The starting design is a 72-residue helical minibinder lying against immunity protein 30 of a polymorphic toxin system from an unclassified Streptomyces.

Target: MKGRDEVTEAADGAEREQAGPTASALVRDLIRECFPAQREVILALEEDEREYADSVNRPAAEVGAYTLISEVFVDEVLKPLLDSVPLDEELANRCAYFLERLLELGSHSPFIKEMTSIRVTDQLLGYPENWEKLRPHAGELLQREVRERRVHYTGPFPV

Starting design: GLEEKLKELFKLLYESGDYPEAFYIANEIIKTVKEIDPGISPEKINALKYALSTFILENVKKNRREAIEKKK

In silico complex, binder last:
Amino acid sequence: MKGRDEVTEAADGAEREQAGPTASALVRDLIRECFPAQREVILALEEDEREYADSVNRPAAEVGAYTLISEVFVDEVLKPLLDSVPLDEELANRCAYFLERLLELGSHSPFIKEMTSIRVTDQLLGYPENWEKLRPHAGELLQREVRERRVHYTGPFPV
Amino acid sequence: GLEEKLKELFKLLYESGDYPEAFYIANEIIKTVKEIDPGISPEKINALKYALSTFILENVKKNRREAIEKKK
């Protein structure tokens, strides 16, 4: 059974000419482009998917976009960056670039846009000190996204 | 109804290897909550989305690890 998120994106009309890459593939490729050091983490996740699929006699699935964003980007890149002293400005710049590119993908994929909000930018809005570390590097899309999220929230954000 | 969808999600997650189906059910839960309470704040909806996605990811991770360990 394939993921409904990928089917929903394909059914949104973006695929009238020919099949394009899935949301998971787009996110994976962007992470690999921006964070080559994460290659082995991604390969390990892909291997886990194959091992799991074998154990339940199913075809192997792609590592899901939510897993990629949460376990490869947030846990292995963003959180360590935000905890670093002094801040690694070059890595901060790459994270801001990655998020700008992710939001560009989100302009054509409601799934990617929503995922980015839920798993990344809401966390940034809940912790202003974290946003200030990325803000000097942020492109127009990321700045607008953080601004839009903040006007809708008056209470604490979930972790 | 919402109660049936919640029971379905919990059952799937406890029995689960069906990661994409869990996210589908979570989206249906959000849709149903909005239908029941059209005035619900965006903050509460986003908190629920975050909680559901976290719960799904943690259960998927657990179930995959257990299945792999059982095979080995």

Helix 3 supplies most of the contacts. Its K49 and R64 form salt bridges with target E114 and E49, respectively. Between them, Y50 rests on target I118 and R119, S53 and T54 hydrogen-bond to target R119, and L57 lies against target Y66 and T67. Helix 2 adds Y19 and F23.

Every structure and outcome here is a computed prediction, with no binding measured. Each mutant is built from, and compared with, the incumbent, the best design so far. Edits always name binder residues.

## Mutant 1

In what direction, if any, does Y50F+K61D move predicted binding?

Result: Steeply downward. The mutant has no reliable pose. Y50F removes the hydroxyl from a ring lying on target I118 and R119, while K61D puts an acid where lysine grazes target E71. Losing the hydroxyl or introducing repulsion could each hurt.

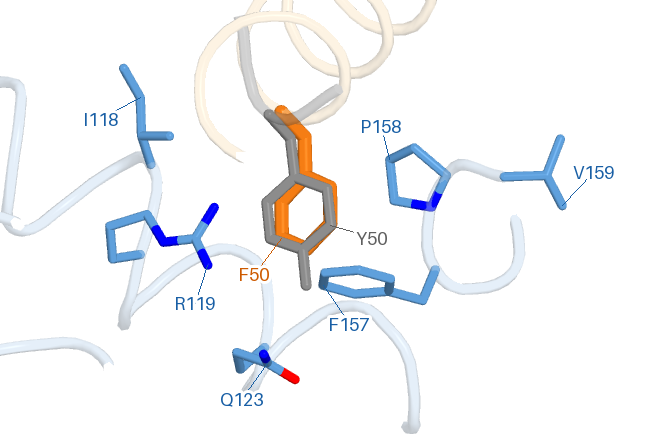
Y50F near target I118, R119 and Q123, with the old side chain gray, the new one orange and target residues blue. Only one of the repeated predictions is pictured each time, with dashes for its possible hydrogen bonds; only those that persist from model to model count as bonds in the text.

## Mutant 2

Does E43Q+L57F improve modelled binding, or is it a liability?

Result: It's a serious liability. No convincing complex forms. E43Q neutralizes a residue touching target H152, and L57F brings a bulky ring to target Y66 and T67. Crowding is plausible, but this pair cannot separate the edits.

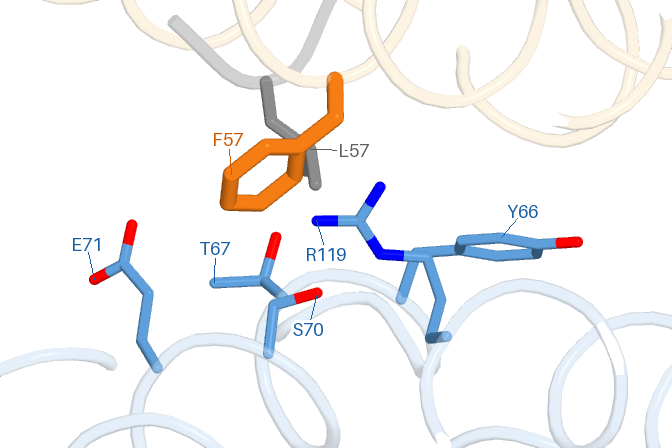
L57F beside target Y66 and T67.

## Mutant 3

Can P20T+S53D out-bind the incumbent in the prediction?

Result: No, it falls short. Position 20 has no lasting contact either way. D53 hydrogen-bonds to target Y66, whereas serine bonds to target R119. The binder shifts, and Y50 leaves target R119 for F157. An acid near an arginine does not guarantee a salt bridge.

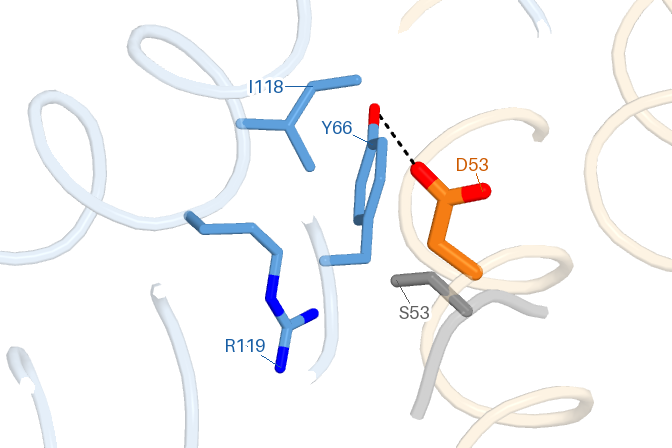
S53D with target Y66, I118 and R119.

## Mutant 4

Would you expect D18S+Y19I to bind less or more avidly than the incumbent?

Result: Less avidly, as modelled. Position 18 stays out of steady contact. Y19 touches target G64 and hydrogen-bonds to target T67, and isoleucine does neither. The shifted binder picks up target R4, V7 and T8, apparently without enough compensation.

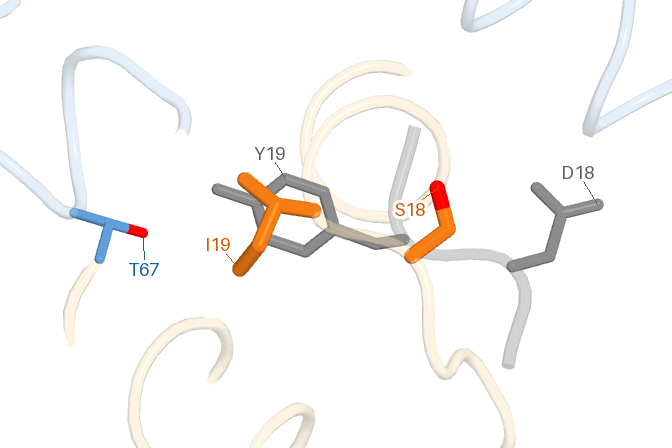
D18S+Y19I with target T67, the old binder laid onto the new pose.

## Mutant 5

Is D18E+R64E a gain, a loss or neutral for predicted binding?

Result: A large loss. The pose becomes uncertain. D18 has no steady partner, but R64 pairs with target E49 and leans on target Y52. Reversing its charge probably turns attraction into repulsion, though the edit is not isolated.

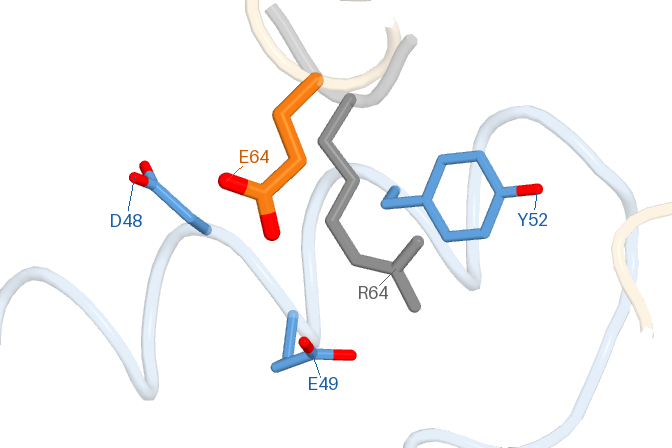
R64E near target D48, E49 and Y52, the mutant laid onto the earlier pose.

## Mutant 6

What does E43G do to the modelled interaction?

Result: Nothing notable; it holds. Glutamate rests against target H152, while glycine only brushes target H152 and Y153. This side chain seems to contribute little.

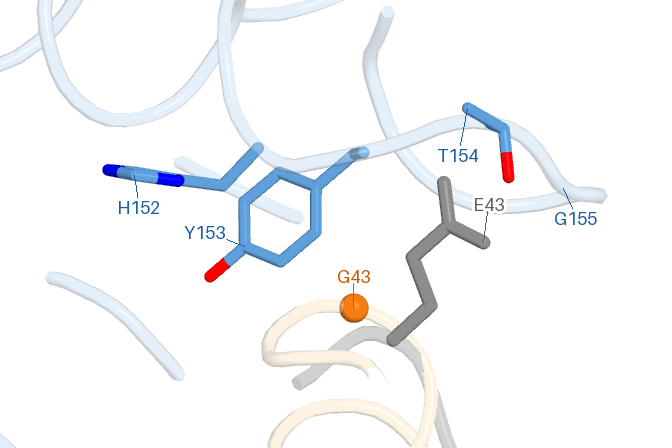
E43G beside target H152 and Y153.

## Mutant 7

Which way, if any, does F23I+S53E move computed binding?

Result: Far downward. No dependable pose emerges. F23I removes an aromatic partner of target Y66, and S53E puts a long, charged side chain where serine fits between target Y66 and R119. Either could disrupt this patch.

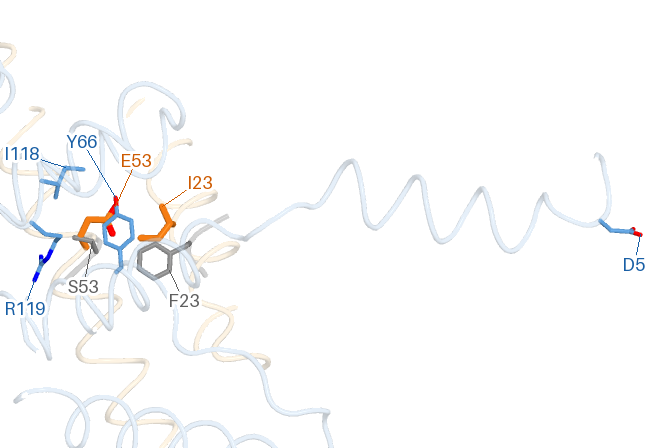
F23I+S53E around target Y66, I118 and R119.

## Mutant 8

Is R64V a predicted improvement or a liability?

Result: A severe liability. This edit alone leaves the binder without a settled placement. Valine has no charge to offer target E49 and little reach toward target Y52, suggesting that arginine's salt bridge, its packing or both anchor this end of helix 3.

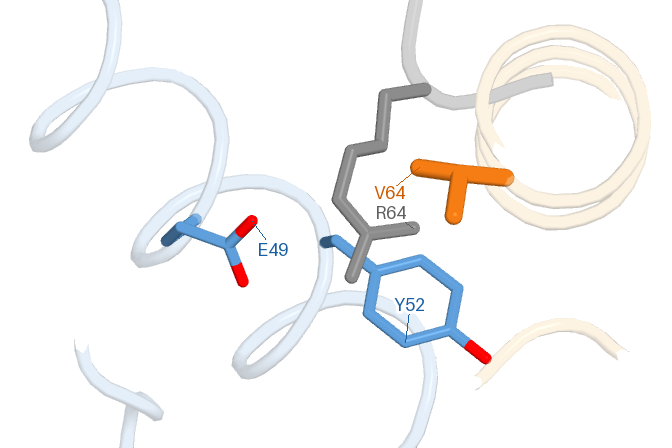
R64V facing target E49 and Y52.

## Mutant 9

Can Y24E+R64V beat the incumbent's predicted binding?

Result: No, it falls far short. Again the pose is unresolved. Y24 has no steady contact in the incumbent, and an acid there does not rescue R64V, which removes the partner of target E49 and could explain the drop by itself.

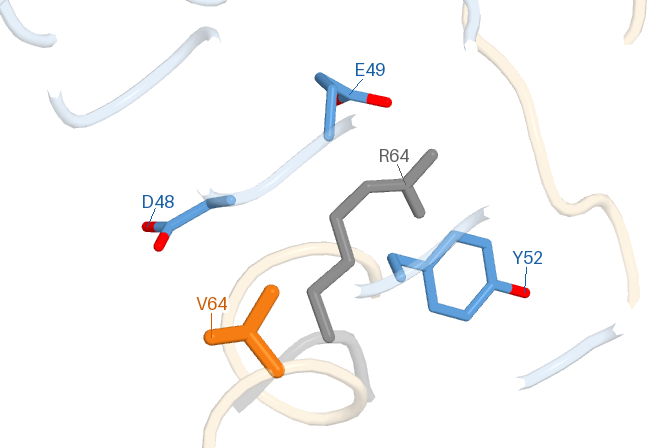
R64V near target D48, E49 and Y52, the mutant overlaid on the earlier pose.

## Mutant 10

Is K61D+R64I predicted to bind less or more avidly than the incumbent?

Result: Much less avidly. No trustworthy pose remains. The edits remove positive charges facing target E71 and E49. Isoleucine, like valine, cannot form a salt bridge, though the share due to K61D is unknown.

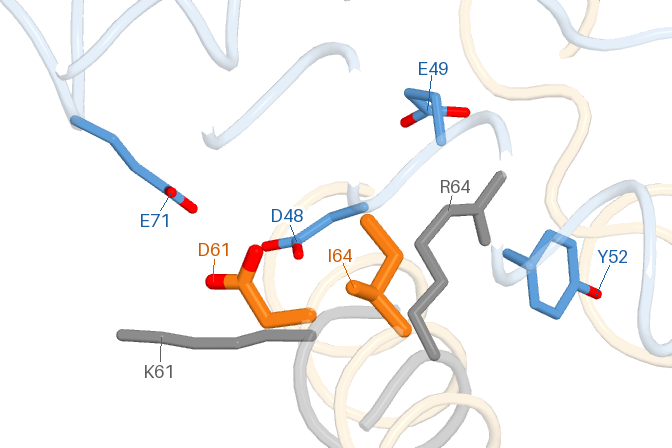
K61D+R64I with target E49, Y52 and E71.

## Mutant 11

How would you label A26Y for computed binding: gain, loss or neutral?

Result: A large gain. Alanine makes no steady contact, whereas tyrosine reaches from helix 2 to hydrogen-bond with target E114. The binder shifts, bringing Y24 onto target V7 and P42 onto target H152, while Y19 loses its bond to target T67. The benefit may come from both the new bond and the new seating. This mutant becomes the incumbent.

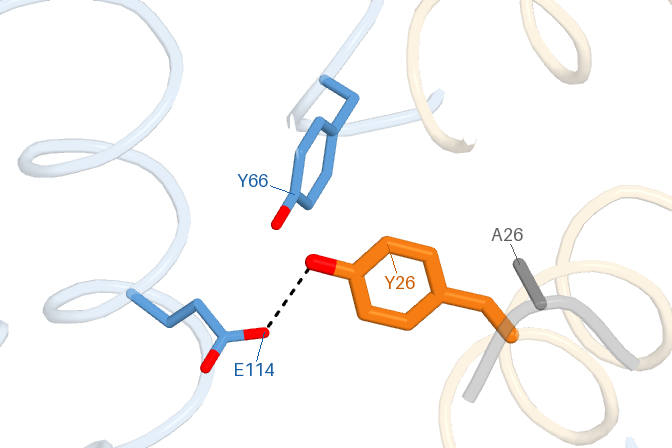
A26Y with target Y66 and E114.

## Mutant 12

What does Y50D do to the predicted interaction?

Result: It loosens it greatly. Tyrosine now spreads across target I118, R119 and Q123, while the short aspartate instead hydrogen-bonds to target Y127. The binder moves, and Y26 loses target E114. New contacts from Y19 and P20 seem a poor substitute for the ring's broad packing.

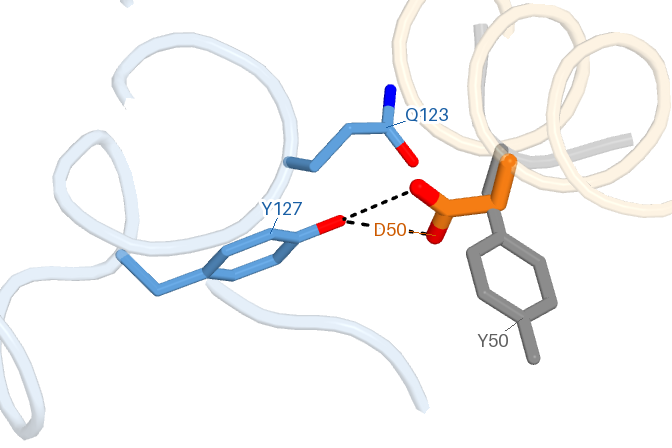
Y50D with target Q123 and Y127, the old binder laid onto the new pose.

## Mutant 13

In what direction, if any, does G17T+T54S move modelled binding?

Result: Upward. Unlike glycine, T17 in the loop touches and hydrogen-bonds to target Y52. S54 keeps threonine's bond to target R119. Elsewhere, L9 and L12 meet target M1, and Y24 reaches target A11. The loop contact is a tempting explanation, but neither edit is tested alone. Both join A26Y in the new incumbent.

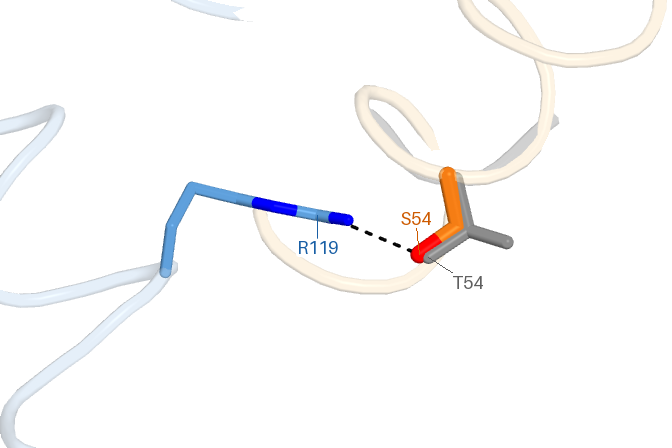
T54S beside target R119.

## Mutant 14

Does S54P improve predicted binding, or is it a liability?

Result: It's a major liability. The hydrogen bond from position 54 to target R119 disappears. Y50 finds target D122 and F157, but both it and N46 leave target I118. Proline lacks a hydroxyl and a backbone amide hydrogen, so it may also distort helix 3.

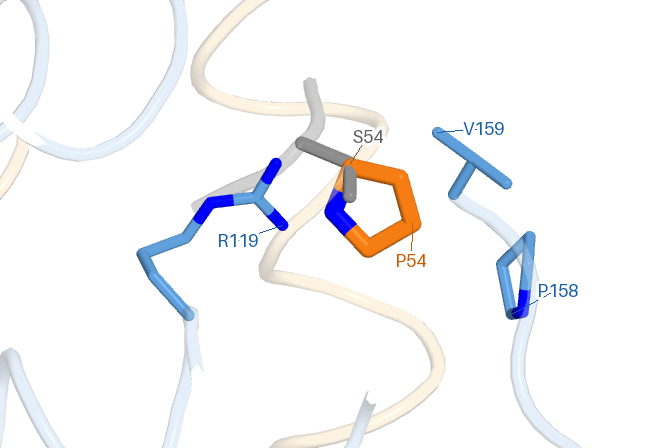
S54P with target R119, P158 and V159.

## Mutant 15

Can L12A out-bind the incumbent in the model?

Result: No, it roughly ties, and the incumbent stays. Alanine gives up leucine's contacts with target M1 and R4, and E21 stops packing against target R4. These contacts near the target's N-terminus appear dispensable.

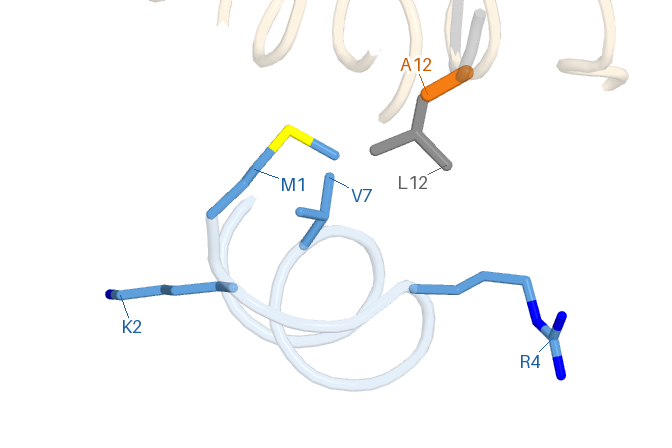
L12A near target M1 and R4.

## Mutant 16

Should we expect L57G to bind less or more avidly than the incumbent?

Result: Far less avidly, by prediction. Leucine nestles against target Y66 and T67, while glycine scarcely reaches that tyrosine. Packing against target M1 and R4 also thins. Lost hydrophobic contact and a more flexible helix are both plausible causes.

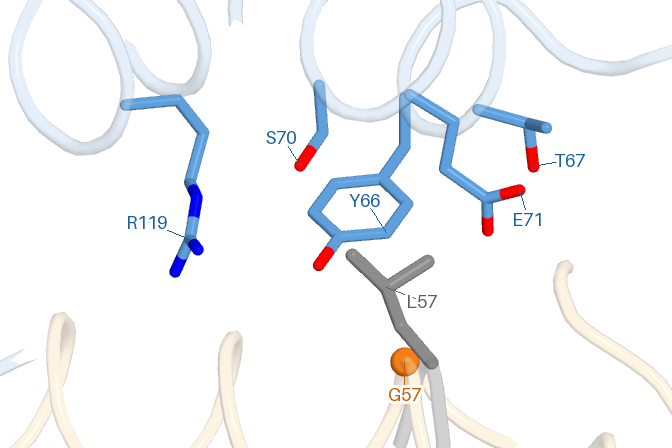
L57G beside target Y66 and T67.

## What this target wants

The best design carries G17T+A26Y+T54S. It is predicted to bind far better than the start, with a confidently modelled interface.

Final design: GLEEKLKELFKLLYESTDYPEAFYIYNEIIKTVKEIDPGISPEKINALKYALSSFILENVKKNRREAIEKKK

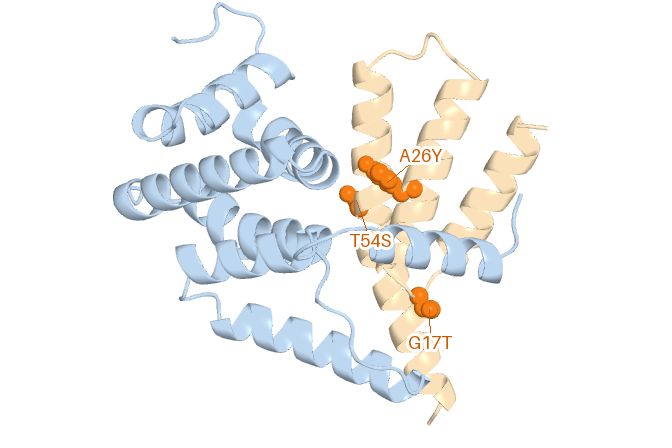
The final complex, with the target pale blue, the binder pale orange and side chains that differ from the start as orange spheres.

The predictions favor an interface carried by binder helix 3. They favor tyrosine at 50 across target I118, R119 and Q123, a small hydroxyl side chain at 54 for target R119, leucine at 57 against target Y66 and T67, and arginine at 64 for target E49 and Y52. On helix 2, tyrosine at 26 brings the clearest gain, joining K49 at target E114.

Threonine at 17 also looks useful, as does keeping binder Y19, F23, S53 and K61, though that evidence comes from paired edits. Binder positions 12 and 43 tolerate smaller side chains.

The predictions argue against aspartate at 50, proline at 54, glycine at 57 and giving up arginine at 64. Less certainly, they disfavor acids at 53 or 61 and phenylalanine at 57.